Student: The target is a putative Se/S carrier protein-like domain-containing protein from Lactobacillaceae, possibly a single domain of it: MHAEYGLVVFDSTHEAIKTETLAKNNHFHARLIGTPGKIVAGCGLSLRFEMDDTNQLKKLLDNNNVSYKGFYHALRDGIKSSYTVIK

The starting binder is this nanobody: AVQLQASGGGFVQPGGSLRLSCAASGFTFSSSIMGWFRQAPGKEREFVSYIHIRSGNTDYEDSVKGRFTISRDNSKNTVYLQMNSLRAEDTATYYCAAYVFYSGVSYEDIETYWGQGTQVTVSS

Structure prediction before any mutation:
């Protein structure tokens, strides 16, 4: 199974949970997933979102002063996954 | 089947205390993050607190820090929310939630479960 998605990584579970609520209230197709082990983060939850929404979601989070560690482009090919930072 | 059974709600005067319990079954307790959310009438559900069951790490919404304490009892597969110095604005239905990680699978394999909720009413 091949999948491509965006991922927001957080330093705290508190921020991850609150950010899911913010994103859903602003009509993003986003949900929490487990933070991949390859990504160093402060918590075990990350926000998965549609790659096409990257700029819009980043703007929303910045406008709301959300504290996040970073945005990642995720590729999943069966059990193999790779993650690339989005600047 | 996964069950989250929340209890301990009630009526209390401002400044009072309540202790909520959430008994969990149907999943590996130590492979979860469990927490409390609340929803007042006419408002969106809001985060209150979480606990990482394996590590014991906790955090709280700013409005409840210093007044609420989340804890766990691994022998009973139960989390607790001790609520002290209660205020009228704490009035809500409190929901227990579990974010369950399934070992050996994709990081997308979190399942989220919700309890039915327990009412907390703080009024003079």
């Amino acid at each position: 199974m091949h999948a491509e998605y965006g991922l927001v990584v957080f330093d705290s579970t508190h921020e991850a949970i609150k950010t899911e609520t913010l994103a859903k209230n602003n009509h993003f197709h986003a949900r929490l997933i487990g933070t991949p082990g390859k990504i160093v983060a402060g918590c075990g939850l990350s926000l998965r979102f549609e790659m096409d929404d990257t700029n819009q979601l980043k703007k929303l989070l910045d406008n709301n002063n959300v504290s996040y560690k970073g945005f990642y482009h995720a590729l999943r090919d069966g059990i193999k996954s790779s993650y690339t930072v989005i600047k | 089947a996964v069950q989250l059974q929340a209890s301990g709600g009630g009526f209390v005067q401002p400044g009072g205390s309540l202790r909520l319990s959430c008994a969990a079954s149907g999943f590996t307790f130590s492979s979860s993050i469990m927490g409390w959310f609340r929803q007042a009438p006419g408002k969106e559900r809001e985060f209150v607190s979480y606990i990482h069951i394996r590590s014991g790490n906790t955090d709280y919404e700013d409005s409840v820090k210093g007044r609420f304490t989340i804890s766990r009892d691994n022998s009973k597969n139960t989390v607790y929310l001790q609520m002290n110095s209660l205020r009228a604005e704490d009035t809500a239905t409190y929901y227990c939630a579990a974010y369950v990680f399934y070992s050996g699978v994709s990081y997308e394999d979190i399942e989220t479960y919700w309890g039915q909720g327990t009412q907390v009413t703080v009024s003079s």

Where do they meet?

Tutor: The nanobody's framework and CDR2 loop face a target helix bearing Thr13, His14 and Ile17. CDR3 lies along target residues Leu32 to Gly37, and both CDR1 and CDR3 reach target Leu45. Numbering runs sequentially along each chain, without an antibody scheme. Every structure and outcome here is computed, with none measured.

Student: What does p.Tyr107Met do in CDR3?

Tutor: Binder Tyr107 rests along target Gly34 to Gly37, hydrogen bonding to the backbone of both glycines. Predicted affinity stays about level, so the start remains the working design. Methionine only grazes target Gly34 and Thr35, while binder Glu108 gains a hydrogen bond to target Tyr83, which may offset the loss.

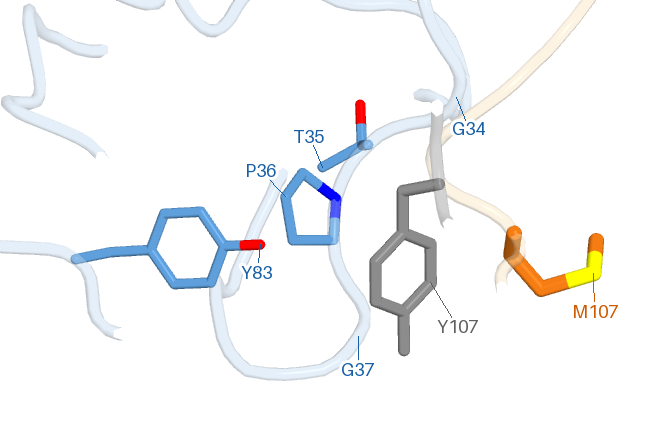
The p.Tyr107Met site, with the old side chain gray, the new one orange, and target Gly34 to Gly37 and Tyr83 blue. Throughout, dashed lines are the polar contacts of just the one model drawn; the discussion ignores those that don't recur across predictions.

Student: And its neighbor, with p.Glu108Tyr?

Tutor: Binder Glu108 touches target Ile33 and forms salt bridges with target Arg48 and Arg76. The calculation has no real preference, and the working design stands. Tyrosine merely brushes target Ile33 and Gly34, and binder Tyr107 loses some contacts. Binder Ile110 now reaches target Leu32 and Leu45, so hydrophobic packing may compensate.

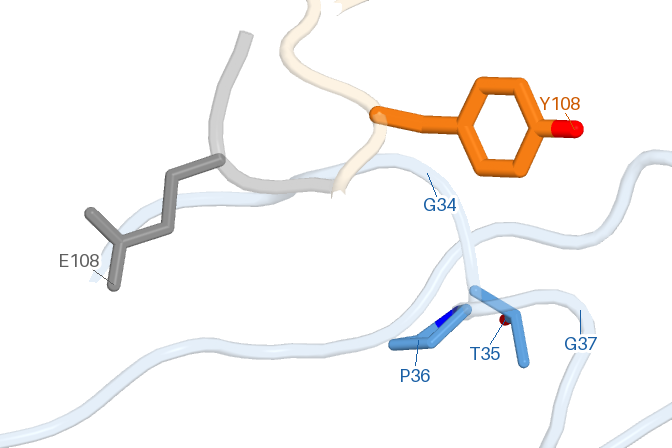
Mutation p.Glu108Tyr near target Gly34 to Gly37, with the old binder laid onto the new pose.

Student: What about p.His52Thr together with p.Tyr107Thr?

Tutor: His52 in CDR2 hydrogen bonds to target Thr13, and binder Tyr107 covers target Gly34 to Gly37. Predicted affinity is essentially unchanged, and neither mutation is kept. Binder Thr52 has no lasting contact and Thr107 hardly meets the target. Binder Glu108 adds hydrogen bonds to target Gly34 and Tyr83, perhaps making up the difference.

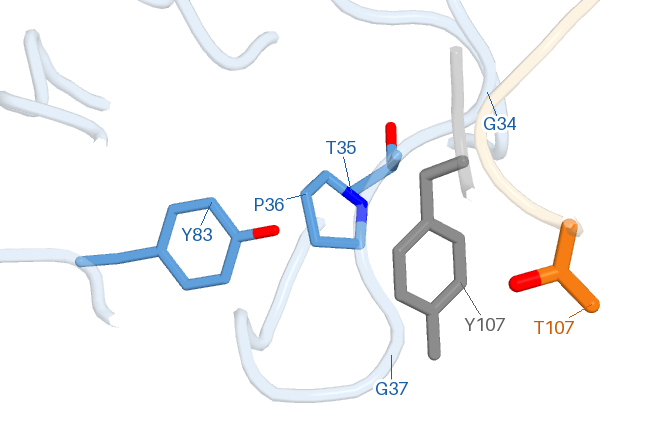
Mutation p.Tyr107Thr beside target Gly34 to Gly37 and Tyr83.

Student: How does p.Tyr99Asp fare?

Tutor: Tyr99 in CDR3 sits against target Ile17 and Leu32, spanning helix and strand. Predicted affinity falls. The candidate has no reliable placement, so new contacts are unknown, but a short, charged side chain probably suits this greasy patch poorly.

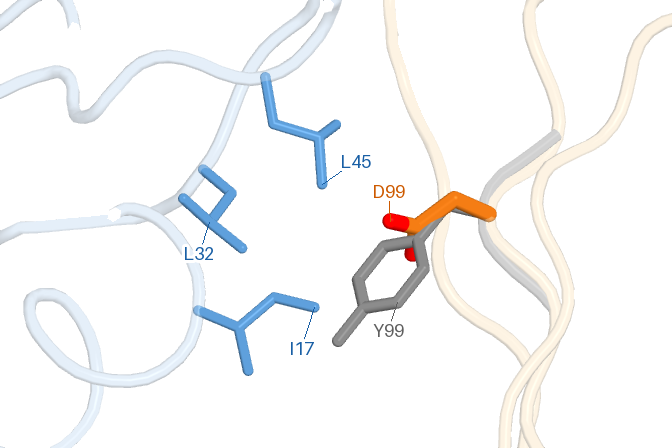
Mutation p.Tyr99Asp laid onto the earlier pose, near target Ile17, Leu32 and Leu45.

Student: What happens with p.Tyr50Gln?

Tutor: Tyr50 in CDR2 leans on Thr13 and His14 of the target helix. This candidate is disfavored by the calculation, and its position on the target is uncertain. Glutamine's flexible, polar side chain may fit awkwardly against the helix.

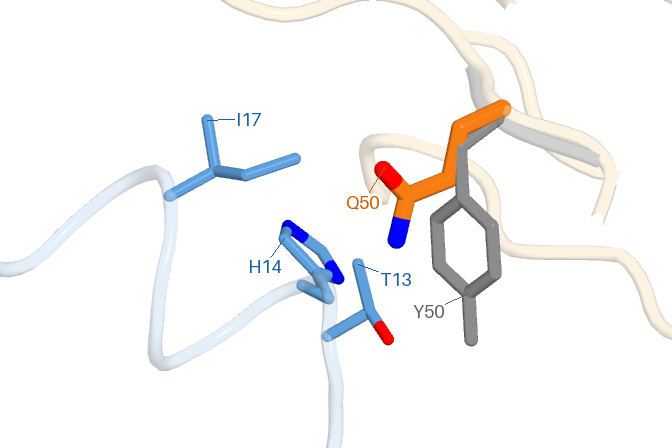
Mutation p.Tyr50Gln laid onto the earlier pose, beside target Thr13, His14 and Ile17.

Student: And p.Tyr99Phe?

Tutor: This keeps the ring that meets target Ile17 and Leu32 and removes only the hydroxyl. Predicted affinity decreases, with no dependable pose. The hydroxyl may matter, but binder Tyr99 shows no hydrogen bond to the target, so the contacts leave this unexplained.

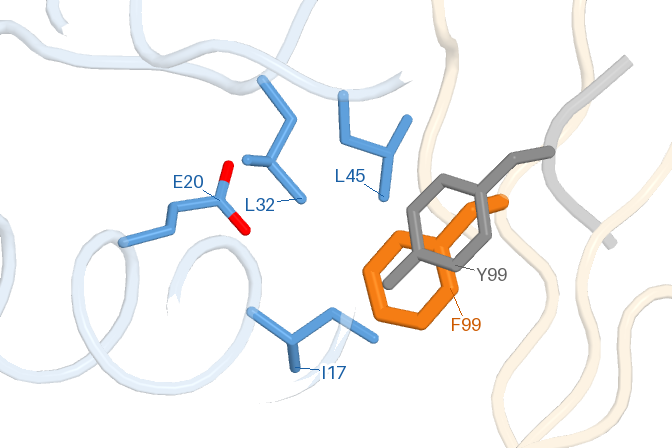
Mutation p.Tyr99Phe among target Ile17, Glu20, Leu32 and Leu45.

Student: What does p.Ile110Pro do?

Tutor: Ile110 in CDR3 presses against target Ile33 and Gly34. The modelled interface deteriorates, and no convincing arrangement emerges. Proline restricts the backbone and lacks an amide hydrogen, which could distort the loop beside the target strand.

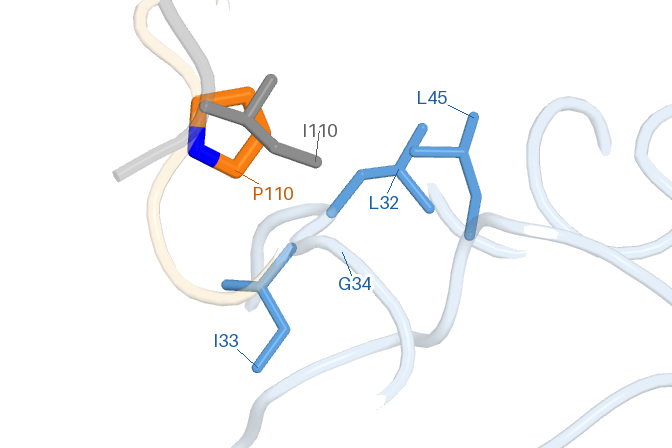
Mutation p.Ile110Pro facing target Leu32, Ile33, Gly34 and Leu45.

Student: How about p.Ile33Leu with p.Tyr107Ile?

Tutor: The binder's own Ile33, in CDR1, touches target Leu45, while its Tyr107 follows target Gly34 to Gly37. Predicted affinity falls, and the candidate cannot be placed with confidence. Other replacements at 107 are tolerated, which casts some suspicion on leucine's different branching, but neither mutation is isolated.

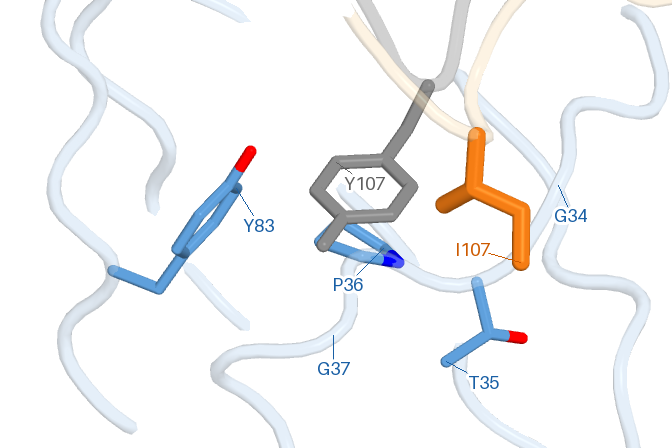
Mutation p.Tyr107Ile alongside target Gly34 to Gly37 and Tyr83.

Student: What comes of p.Glu108Gly?

Tutor: It removes the side chain that touches target Ile33 and pairs with target Arg48 and Arg76. Predicted affinity holds roughly steady, and the working design stays. Binder Gly108 makes a backbone hydrogen bond with target Gly34. Together with the tyrosine candidate, this suggests that the salt bridges are dispensable.

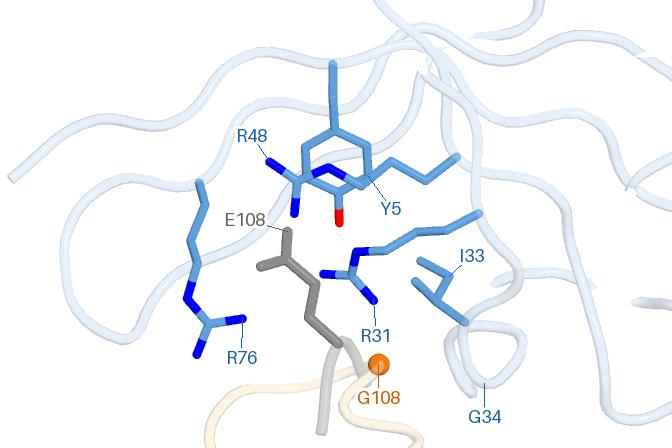
Mutation p.Glu108Gly with target residues including Ile33, Gly34, Arg48 and Arg76.

Student: And p.Asp59His with p.Tyr107Trp?

Tutor: Asp59 in CDR2 contacts target His14, and binder Tyr107 lies over target Gly34 to Gly37. The pair is disfavored by the calculation and yields no trustworthy pose. Both side chains grow and a negative charge disappears, so crowding or altered electrostatics could be responsible.

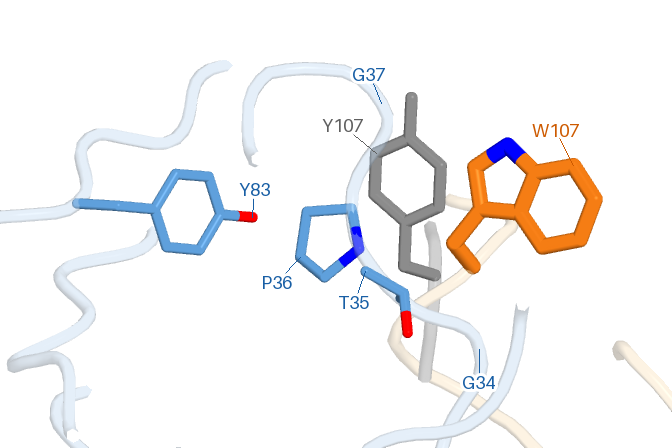
Mutation p.Tyr107Trp next to target Gly34 to Gly37 and Tyr83.

Student: What does p.Ile110Val do?

Tutor: It trims one carbon from the side chain against target Ile33 and Gly34. Predicted affinity rises sharply, and this becomes the working design. Binder Val110 nestles against target Ile33 and Leu45, and the backbone hydrogen bond with target Gly34 passes from binder Tyr107 to Glu108. A smaller residue that remains branched and hydrophobic may let CDR3 settle better along the strand.

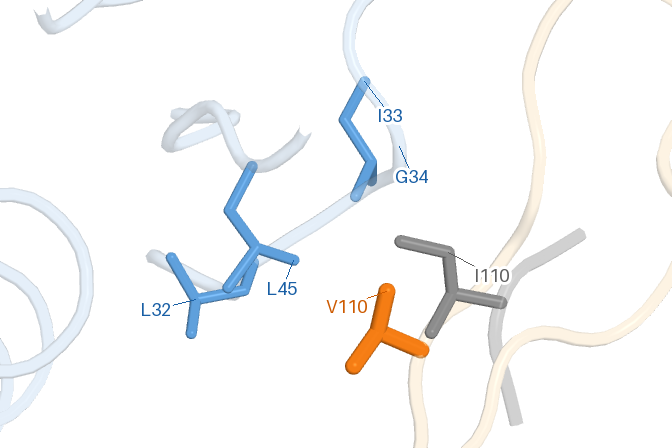
Mutation p.Ile110Val facing target Leu32, Ile33, Gly34 and Leu45.

Student: How does p.Tyr99Gln fare on that background?

Tutor: It puts an amide in place of the ring on target Ile17 and Leu32. Predicted affinity falls steeply, leaving no credible pose. With aspartate, phenylalanine and glutamine all disfavored, this position seems to need both tyrosine's ring and its hydroxyl.

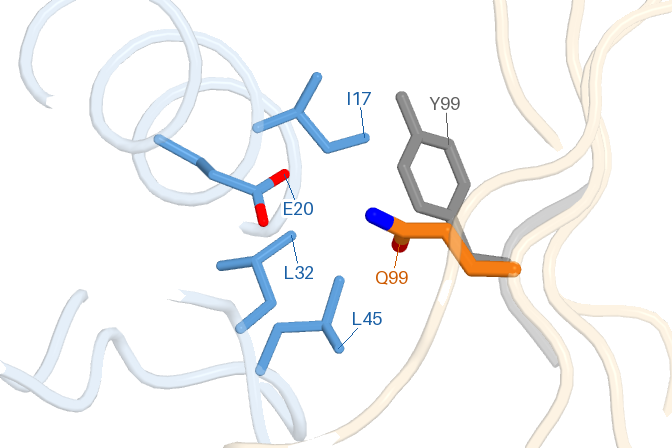
Mutation p.Tyr99Gln laid onto the earlier pose, near target Ile17, Glu20, Leu32 and Leu45.

Student: What about p.Ser106Glu?

Tutor: Ser106 in CDR3 hydrogen bonds to target Ser81. Predicted affinity increases, and the mutation joins Val110 in the working design. Glutamate rests against target Ser81 without that bond. Attraction to nearby target Lys38 or Arg76 is conceivable, but no new salt bridge appears, so the contacts do not explain the gain.

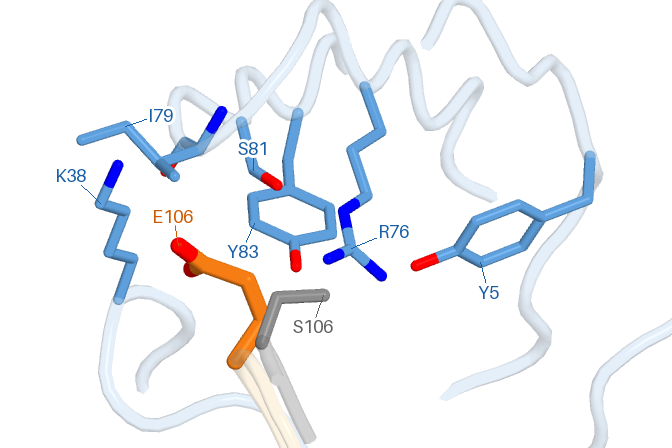
Mutation p.Ser106Glu with target residues including Lys38, Arg76 and Ser81.

Student: And p.Tyr50Ser combined with p.His52Asp?

Tutor: In the working design, Tyr50 covers target Thr13, His14 and Ile17, and binder His52 hydrogen bonds to target Thr13. The modelled interface improves greatly, and both mutations are carried forward. Binder Ser50 touches target Thr13, while Asp52 only skims target Gly44.

The new hydrogen bonds come from their CDR2 neighbors: Asn57 to the backbone of target Gly42, and Asp59 to target Ser12 and the Thr13 backbone. CDR3 gives up some contacts, including that of Glu106 with target Ser81. Smaller side chains may let CDR2 approach the helix more closely, though neither mutation can be credited alone.

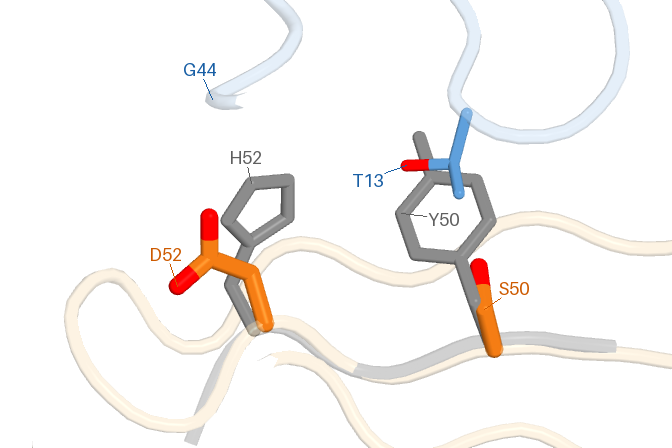
Mutations p.Tyr50Ser and p.His52Asp near target Thr13 and Gly44, with the old binder laid onto the new pose.

Student: What happens with p.Glu106Asn?

Tutor: Binder Glu106 now lies against target Ala3, and its backbone hydrogen bonds to target Arg76. Predicted affinity scarcely moves, so glutamate stays. Asparagine makes the same contacts, suggesting that a negative charge is unnecessary here in this pose.

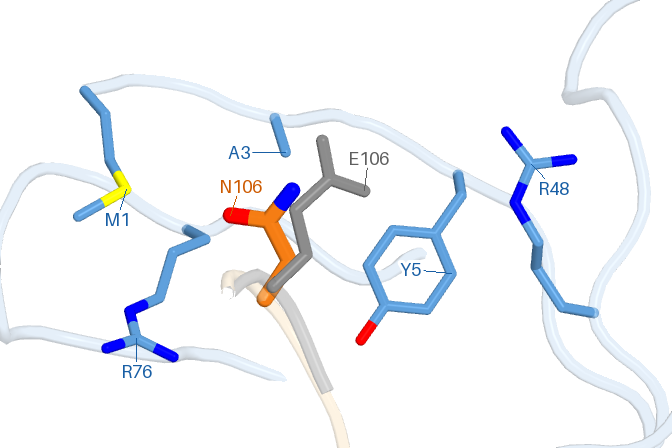
Mutation p.Glu106Asn with target residues including Met1, Ala3 and Arg76.

Student: How about p.Asp59His with p.Val110Trp?

Tutor: Binder Asp59 hydrogen bonds to target Ser12 and the backbone of target Thr13 and His14. Binder Val110 fits against target Leu32, Ile33 and Leu45. This candidate is strongly disfavored by the calculation and has no reliable placement. Histidine may disrupt the bonds at the start of the helix, where a carboxylate suits exposed backbone amides, and tryptophan may be too bulky. Their effects cannot be separated.

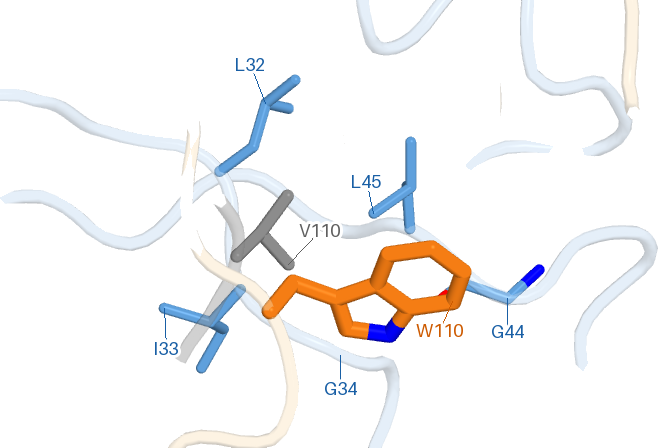
Mutation p.Val110Trp facing target Leu32 to Gly34, Gly44 and Leu45.

Student: Which design ranks highest overall?

Tutor: The one carrying p.Tyr50Ser, p.His52Asp, p.Ser106Glu and p.Ile110Val, with a confidently modelled interface and predicted affinity far above the start: AVQLQASGGGFVQPGGSLRLSCAASGFTFSSSIMGWFRQAPGKEREFVSSIDIRSGNTDYEDSVKGRFTISRDNSKNTVYLQMNSLRAEDTATYYCAAYVFYSGVEYEDVETYWGQGTQVTVSS

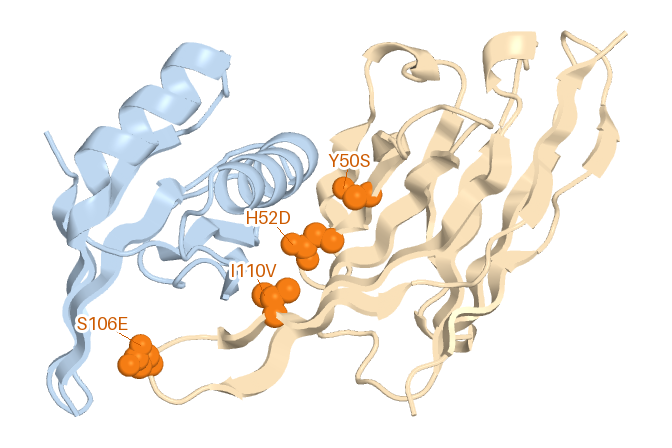
The whole final complex, with the target pale blue, the binder pale orange and side chains that differ from the start as orange spheres.

Student: So what does this target want from a binder?

Tutor: The predictions favor well-fitted hydrophobic cover over target Ile17, Leu32, Ile33 and Leu45. On the binder, that means tyrosine at 99 and a compact valine at 110, supported by Ile33, Phe37, Phe47 and Phe101. At the helix they favor small polar residues, Ser50 with Asp52, alongside hydrogen bonds from binder Asn57 and Asp59 to the target backbone.

Binder positions 106 and 108 hydrogen bond through their backbones and appear more permissive, with glutamate or asparagine serving at 106. Position 107 accepts some changes in the starting design, but in the final one Tyr107 contacts target Tyr5 and Ile33 and hydrogen bonds to target Arg31 and Arg48, so that tolerance may not carry over.

The calculation argues against replacing binder Tyr99, and against proline at 110 or glutamine at 50. Leucine at 33, histidine at 59, isoleucine or tryptophan at 107 and tryptophan at 110 also warrant caution, although each is seen only in a disfavored pair.